Nanobody substitutions against an HPF/RaiA family protein

The target is an HPF/RaiA family ribosome-associated protein from Actinomycetes.

Target sequence: MHETHRDWSEPAFLTSGPVTEDERAAAREAVRAALEGTRETVRSVRVTLSVIDDPSLPRPALAQAVVEVGGGRLRAQAAARDLTEAIDLLRRRLSVRTACLRAG

Starting nanobody, numbered sequentially rather than by an antibody scheme: DVQLVESGGGLVQAGGSLRLSCAASGFTISAFYMYWGRQAPGKGREWVSGIAGDGDWIWYAKSVKGRFTISRDNAKNTLYLQMNNLKPEDTALYYCARIVISYGFHIYWGQGTQVTVSS

The predicted pose of the binder on its target:
């Protein structure tokens, strides 16, 4: 998937392992929701979604967002049992980090 | 170069304690998900405990919960596993692992340190 517009609701994706289109869409929405209300300019968003092929790993589903915003960079990471959970955790963690930007 | 060097293993009686260390170089451990894993002779590798790099997530396998404690010392860039009330079934090669989320993922393993628990 790729987008031609320079806007934070259209992240660059990197995926590894079995990642569905619905999960990519959920991650896009999670990032958009977490960045809603930030007053600084978002220059880019990169999302990494991965599923490690190891059934014994407790949190094989990985999600990361790297956001270039204002004069800096934010990163949030999450690991969970599946991507749905990892994406939700990513959203919550990114929201916490962007709250500091709204307050500043 | 990324390196993970485990130490602190040995022979211990059932009910005893050991503290394992994993000295990391080439990266900052607080930036990554770090795990302890183990492999008993003739068995597959299993995960024992994990700690998140940018969140206060700590996990233990059911077989060790309440007996083992994962921790880290960021100043020494070292991961620890305190193992109490050891049982013969804990006998294994113990190693630490780093999971990197970047272009997909990569798992870096240490060489391991042997723990042998006698009854």
């Amino acid at each position: 998937m790729h987008e031609t517009h320079r806007d934070w609701s259209e992240p660059a994706f990197l995926t590894s392992g079995p990642v569905t289109e619905d999960e990519r869409a959920a991650a896009r929405e999670a990032v958009r929701a977490a960045l809603e209300g930030t007053r600084e300019t978002v220059r880019s968003v990169r999302v990494t979604l991965s599923v490690i092929d190891d059934p014994s790993l407790p949190r094989p589903a990985l999600a990361q967002a790297v956001v270039e915003v204002g004069g800096g960079r934010l990163r949030a990471q999450a690991a969970a049992r599946d991507l749905t959970e990892a994406i939700d955790l990513l959203r919550r963690r990114l929201s916490v980090r962007t709250a500091c930007l709204r307050a500043g | 170069d990324v390196q993970l060097v485990e130490s602190g293993g040995g022979l211990v009686q059932a009910g005893g304690s050991l503290r394992l260390s994993c000295a990391a170089s080439g990266f900052t451990i607080s930036a990554f998900y770090m795990y302890w894993g183990r492999q008993a002779p003739g068995k597959g590798r299993e995960w024992v405990s994990g700690i998140a790099g940018d969140g206060d997530w700590i996990w233990y396998a059911k077989s060790v919960k309440g007996r083992f404690t994962i921790s880290r010392d960021n100043a020494k860039n070292t991961l620890y596993l305190q193992m109490n009330n050891l049982k013969p079934e804990d006998t294994a090669l113990y190693y630490c692992a780093r999971i990197v989320i970047s272009y997909g993922f990569h798992i870096y393993w240490g060489q391991g340190t042997q723990v042998t628990v006698s009854s």

All structures and binding effects described here are computed predictions, not experimental measurements.

1. With the starting nanobody as parent, what follows from changing aspartate 54 to phenylalanine in CDR2? Result: The substitution is predicted to destabilize the complex. Binder Asp54 lightly contacts target Gln77, Arg93 and Arg97, whereas the variant cannot be placed reliably. A negative charge probably suits these two arginines better than a bulky ring does.

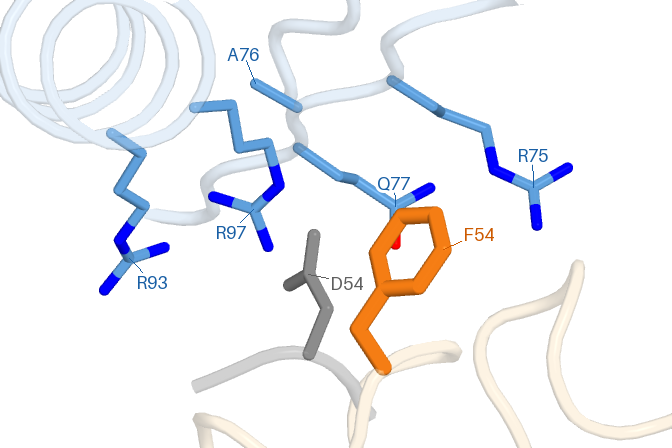
Aspartate 54 (gray) to phenylalanine (orange), with target residues including Gln77, Arg93 and Arg97 in blue. Here and below, any dashes link polar atoms that lie close in one sampled model; a bond that most other predictions lack is treated as absent in the text.

2. What happens on changing tyrosine 35 to phenylalanine in CDR1 and isoleucine 99 to tyrosine in CDR3? Result: The modelled interface deteriorates. In the parent, Tyr35 rests against target Leu57 and Pro58, and Ile99 against target Ile52 and Leu57. The variant's binding geometry is uncertain, and the effect of the lost hydroxyl cannot be separated from possible crowding at position 99.

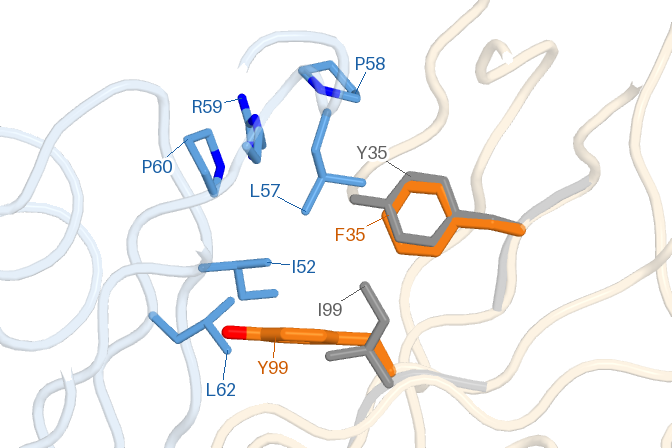
Tyrosine 35 to phenylalanine and isoleucine 99 to tyrosine, overlaid on the parent's pose near target Ile52, Leu57 and Pro58.

3. How does tryptophan 59 to isoleucine in CDR2 fare? Result: It is disfavored by the calculation. Binder Trp59 lies against target Pro58, and no dependable arrangement emerges with isoleucine. Aromatic faces pair well with proline rings, so hydrophobicity alone may be insufficient here.

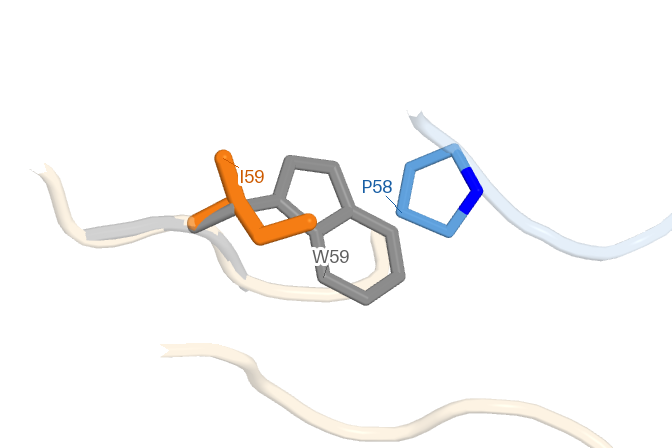
Tryptophan 59 to isoleucine, overlaid on the parent's pose beside target Pro58.

4. What is the effect of aspartate 54 to glutamate in CDR2 together with serine 102 to glutamine in CDR3? Result: The variant is less likely to bind, by the model. Both original residues make only light contact, Asp54 with target Gln77, Arg93 and Arg97, and Ser102 with target Leu14. Without a trustworthy structure for the variant, the contacts leave the decline unexplained.

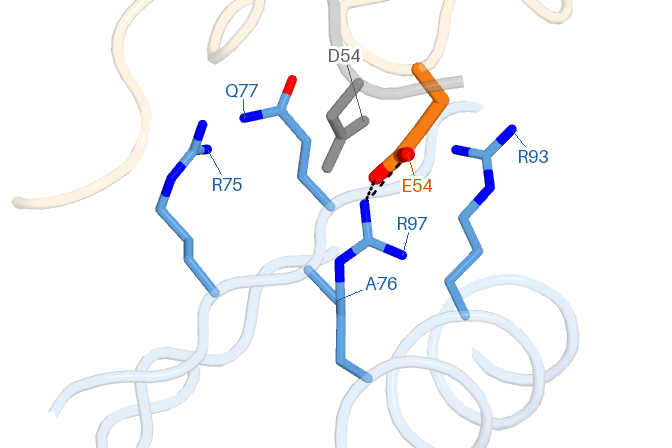
Aspartate 54 to glutamate in the double variant, with target Gln77, Arg93 and Arg97.

5. What does aspartate 54 to glutamate do alone? Result: The calculation disfavors it relative to the parent. Glutamate keeps the charge that binder Asp54 holds near target Arg93 and Arg97, yet the model finds no convincing placement. Side-chain length therefore seems to matter as well as charge.

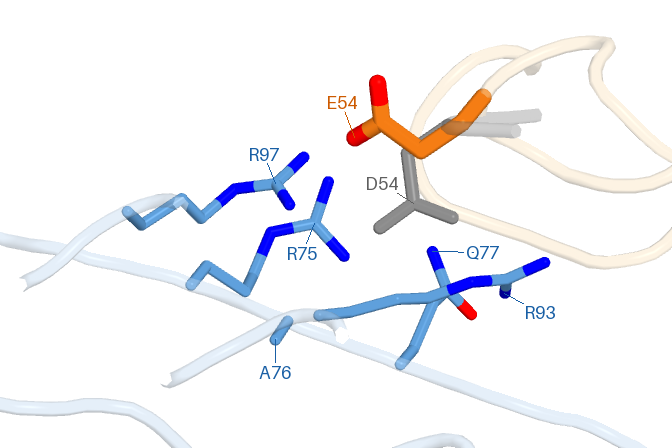
Aspartate 54 to glutamate, with target Gln77, Arg93 and Arg97.

6. How does the complex respond to tyrosine 33 to phenylalanine in CDR1? Result: Destabilization is predicted. Binder Tyr33 sits against target Ala78 and Ala79 and hydrogen bonds to the Ala79 backbone and to Arg93. The variant's contacts are unresolved, but phenylalanine lacks only the hydroxyl, which suggests that hydrogen bonding through this group matters.

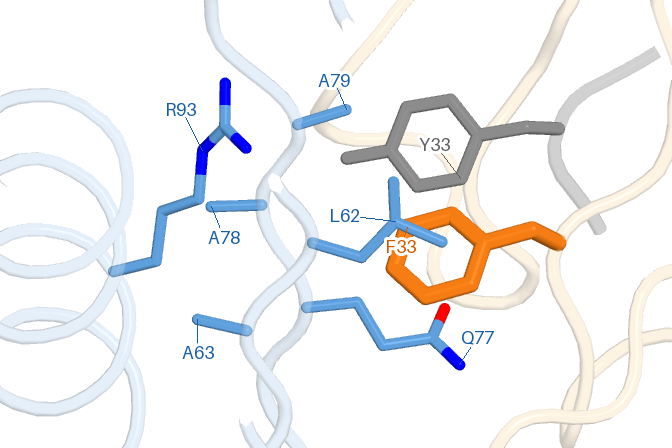
Tyrosine 33 to phenylalanine, with target Ala78, Ala79 and Arg93.

7. What about tyrosine 33 to serine? Result: The modelled interface deteriorates sharply, and no reliable binding mode remains. Serine has a hydroxyl but is probably too short to reach target Ala79 and Arg93 as tyrosine does. It also lacks the ring that covers target Ala78 and Ala79.

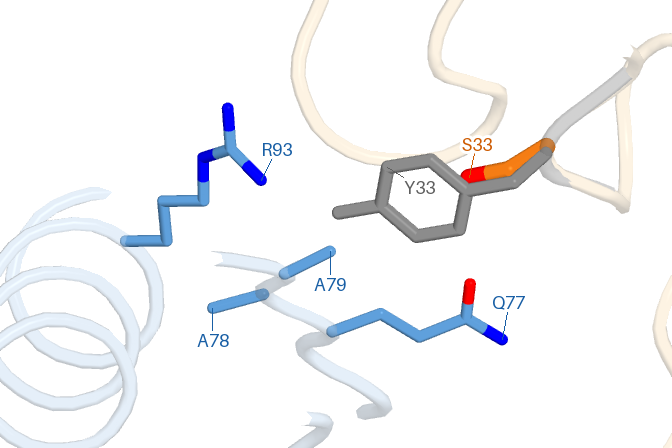
Tyrosine 33 to serine, overlaid on the parent's pose near target Ala78, Ala79 and Arg93.

8. What comes of changing tyrosine 103 to glutamate in CDR3? Result: By the model, binding becomes less likely. Binder Tyr103 leans on target Leu14, while the glutamate variant cannot be positioned with confidence. A carboxylate is presumably a poorer partner for leucine than an aromatic ring is.

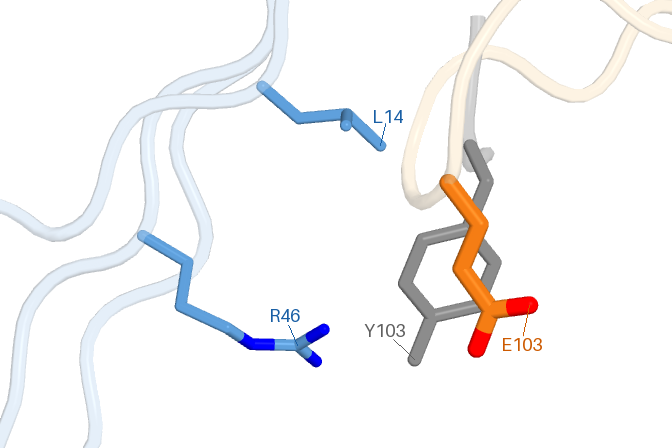
Tyrosine 103 to glutamate, with target Leu14 and Arg46.

9. How do tryptophan 59 to alanine in CDR2 and phenylalanine 105 to leucine in CDR3 fare together? Result: The pair is strongly disfavored by the calculation. The parent's Trp59 meets target Pro58, and its Phe105 meets target Ile52 and Leu62. The variant loses both aromatic groups and has no settled orientation, so this step cannot apportion the cost.

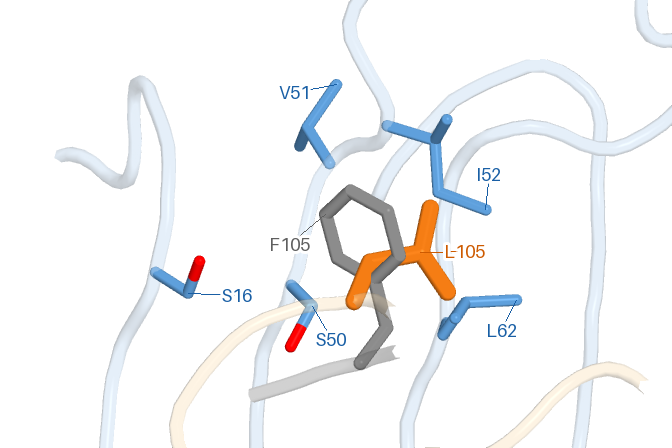
Phenylalanine 105 to leucine, overlaid on the parent's pose near target Ile52 and Leu62.

10. What does tryptophan 59 to alanine do by itself? Result: It is predicted to destabilize the complex severely. No credible placement is found, plausibly because a methyl group cannot cover target Pro58 as the indole does. This substitution could account for the large decline in step 9 without any contribution from binder Leu105.

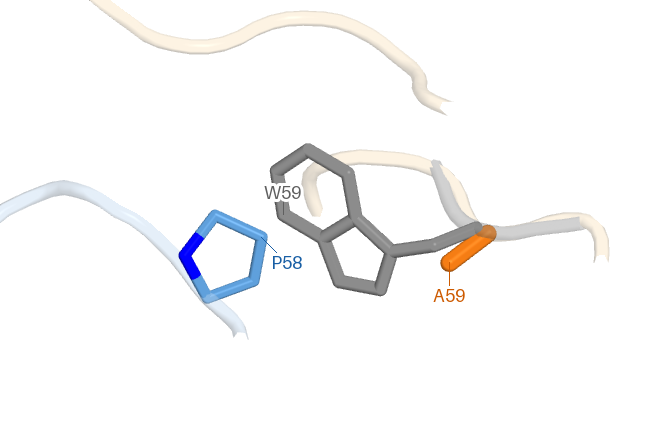
Tryptophan 59 to alanine, overlaid on the parent's pose beside target Pro58.

11. What is the effect of glycine 53 to proline in CDR2? Result: The modelled interface improves greatly, and the variant becomes the parent. Binder Gly53 has no consistent target contact, and Pro53 only grazes target Gln77, Arg93 and Arg97. Such light contact does not explain the size of the gain. Proline restricts the backbone and may hold the loop in a shape suited to this surface.

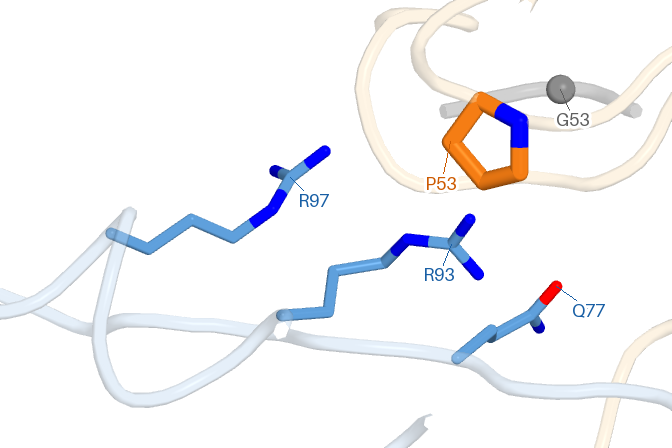
Glycine 53 to proline, with target Gln77, Arg93 and Arg97.

12. How does serine 102 to aspartate in CDR3 fare? Result: It is predicted to stabilize the complex and is carried forward. Binder Ser102 only brushes target Leu14 and Thr48, whereas Asp102 forms a hydrogen bond with target Gln64 and a salt bridge with target Arg75. These complementary polar contacts are the likely source of the gain.

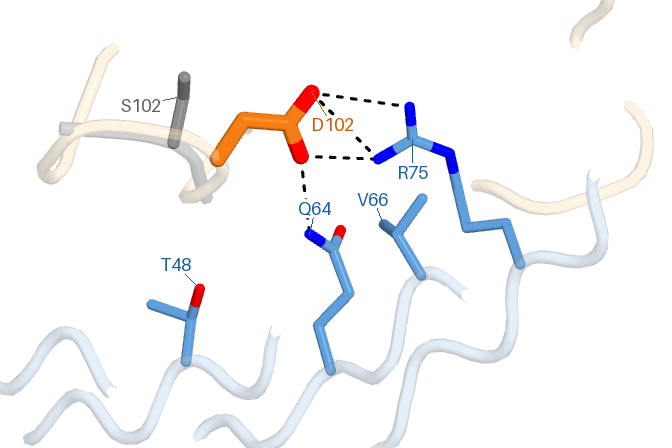
Serine 102 to aspartate, with target Thr48, Gln64 and Arg75.

13. What follows from tyrosine 33 to methionine in CDR1? Result: The variant is less likely to bind than the parent, by the model. Binder Met33 keeps a hydrogen bond from its backbone to target Gln77 and still touches target Ala79. It loses tyrosine's packing against target Gln77, Ala78 and Arg93, along with the hydrogen bonds to Ala79 and Arg93. The salt bridge from binder Asp54 to target Arg97 also disappears, suggesting that tyrosine helps organize neighboring contacts.

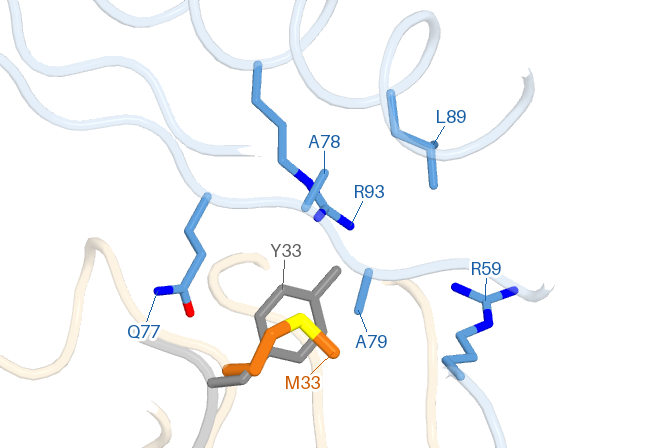
Tyrosine 33 to methionine, with target Gln77, Ala78, Ala79 and Arg93.

14. What does tryptophan 59 to alanine do in a parent carrying Pro53 and Asp102? Result: The modelled interface deteriorates greatly. The indole that lies against target Pro58 is removed, and the variant has no well-defined fit. The gains elsewhere apparently do not make this contact dispensable.

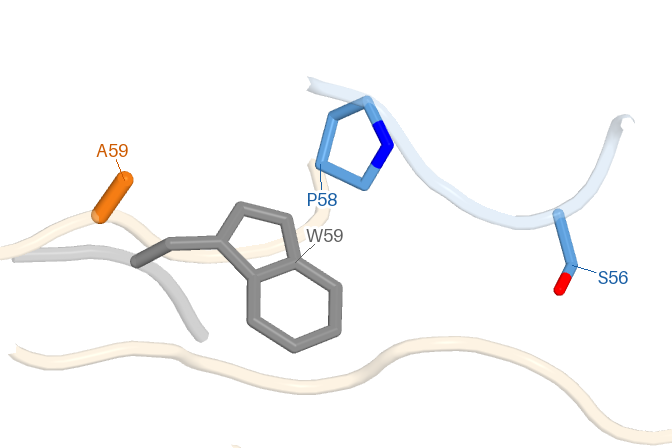
Tryptophan 59 to alanine, with target Ser56 and Pro58.

15. What happens with tyrosine 35 to tryptophan in CDR1 plus glycine 104 to methionine in CDR3? Result: The model makes binding far less likely. The parent's Tyr35 and Gly104 just reach target Leu57 and Leu14, respectively, and the variant's placement is uncertain. Added bulk or lost glycine flexibility could be responsible, but neither substitution is tested alone.

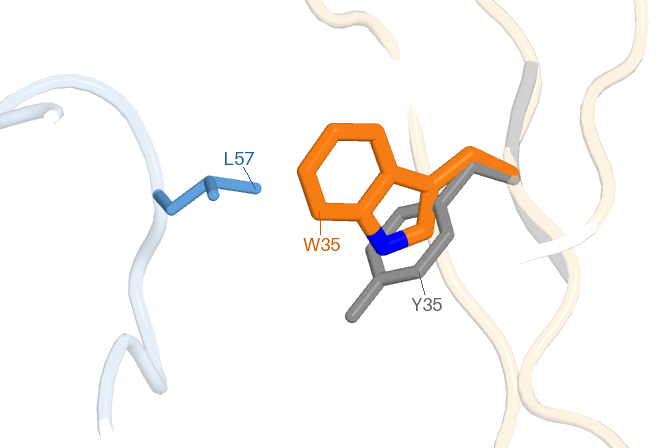
Tyrosine 35 to tryptophan, overlaid on the parent's pose beside target Leu57.

16. How does the complex respond to phenylalanine 32 to methionine in CDR1? Result: Predicted stability is essentially unchanged, and the parent is retained. Binder Phe32 contacts target Arg75 and Gln77, while Met32 keeps only Gln77. New packing of binder Ile99 against target Leu62 and binder Ile101 against target Ser50 may offset the loss.

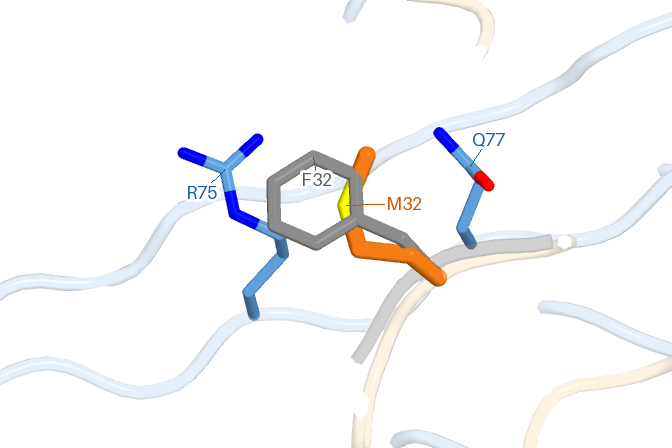
Phenylalanine 32 to methionine, with target Arg75 and Gln77.

17. What comes of aspartate 102 to glutamine in CDR3? Result: It is disfavored by the calculation. The hydrogen bond to target Gln64 and salt bridge to target Arg75 give way to faint contact with target Leu14 and Thr48. Binder Tyr103 gains packing against Leu14, but that apparently cannot make up for losing the short, charged side chain.

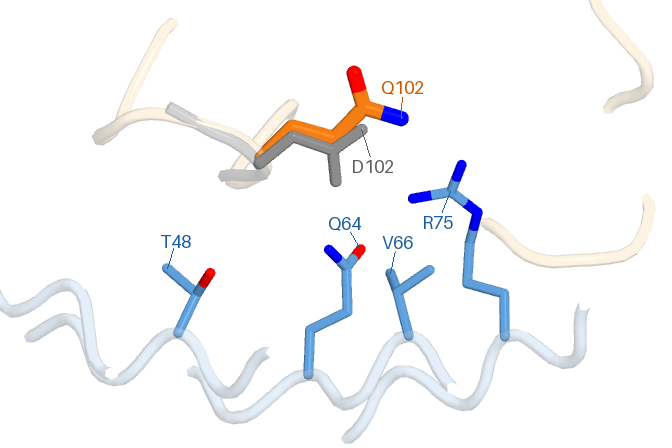
Aspartate 102 to glutamine, with target Thr48, Gln64 and Arg75.

18. How do alanine 31 to asparagine in CDR1 and phenylalanine 105 to leucine in CDR3 fare together? Result: The pair is favored by the calculation, and both enter the parent. Binder Asn31 keeps alanine's contact with target Arg75 and adds a hydrogen bond to target Arg97. Binder Leu105 preserves packing against target Ile52, while binder Ile101 gains contact with target Ser50. The new hydrogen bond may help, although neither substitution can be credited separately.

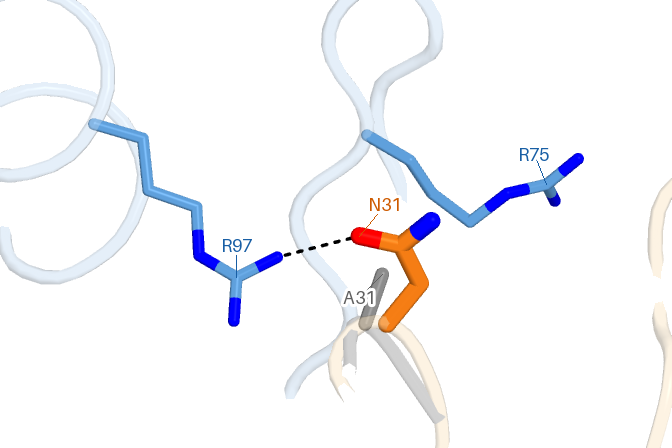
Alanine 31 to asparagine, with target Arg75 and Arg97.

19. What is the effect of serine 30 to arginine with phenylalanine 32 to asparagine, both in CDR1? Result: The pair is predicted to destabilize the complex. Binder Ser30 hydrogen bonds through its backbone to target Arg97, which Arg30 only skims. Binder Phe32 rests on target Arg75, whereas Asn32 merely brushes target Gln77. Binder Tyr35 and Trp47 gain contacts with target Pro58 and Ser56, respectively, but binder Ile101 loses target Ser50. Charge repulsion, lost aromatic packing or both may explain the decline.

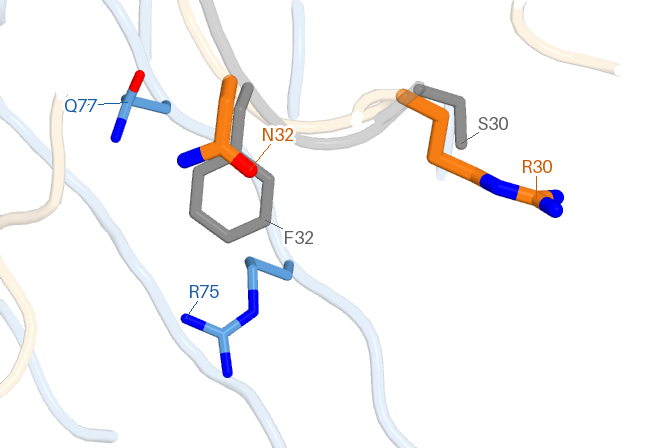
Serine 30 to arginine and phenylalanine 32 to asparagine, with target Arg75 and Gln77.

The best design overall comes from step 18 and is far more likely to bind than the starting nanobody, by the model. It carries alanine 31 to asparagine, glycine 53 to proline, serine 102 to aspartate and phenylalanine 105 to leucine.

Final sequence: DVQLVESGGGLVQAGGSLRLSCAASGFTISNFYMYWGRQAPGKGREWVSGIAPDGDWIWYAKSVKGRFTISRDNAKNTLYLQMNNLKPEDTALYYCARIVIDYGLHIYWGQGTQVTVSS

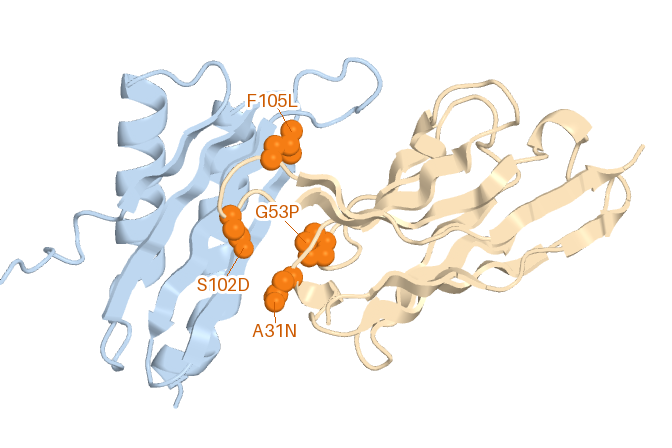
The whole final complex, with the target pale blue, the binder pale orange and the side chains that differ from the start as orange spheres.

The predictions favor a binder that meets this target's arginines with short acidic or polar side chains. Binder Asp54 pairs with target Arg93 and Arg97, binder Asp56 with Arg93, and binder Asp102 with target Arg75 and Gln64. The binder's Asn31 and Ser30 backbone add hydrogen bonds to Arg97. Proline is strongly favored over glycine at binder position 53, perhaps for loop shape.

Two aromatic binder residues appear central: Tyr33, which offers both ring and hydroxyl to the surface around target Ala79 and Arg93, and Trp59, which covers target Pro58. In CDR3, aliphatic side chains supply the modelled packing, with Ile99 and Leu105 against target Ile52, and Ile101 against target Thr48, Ser50, Leu62 and Gln64. Binder position 32 accepts phenylalanine or methionine.

The calculations argue against removing the ring or hydroxyl from binder Tyr33, shrinking Trp59, or replacing Asp54 or Asp102 with the longer side chains tried. They also disfavor glutamate at binder position 103, so negative charge is expected to help only where its position and reach suit a target partner.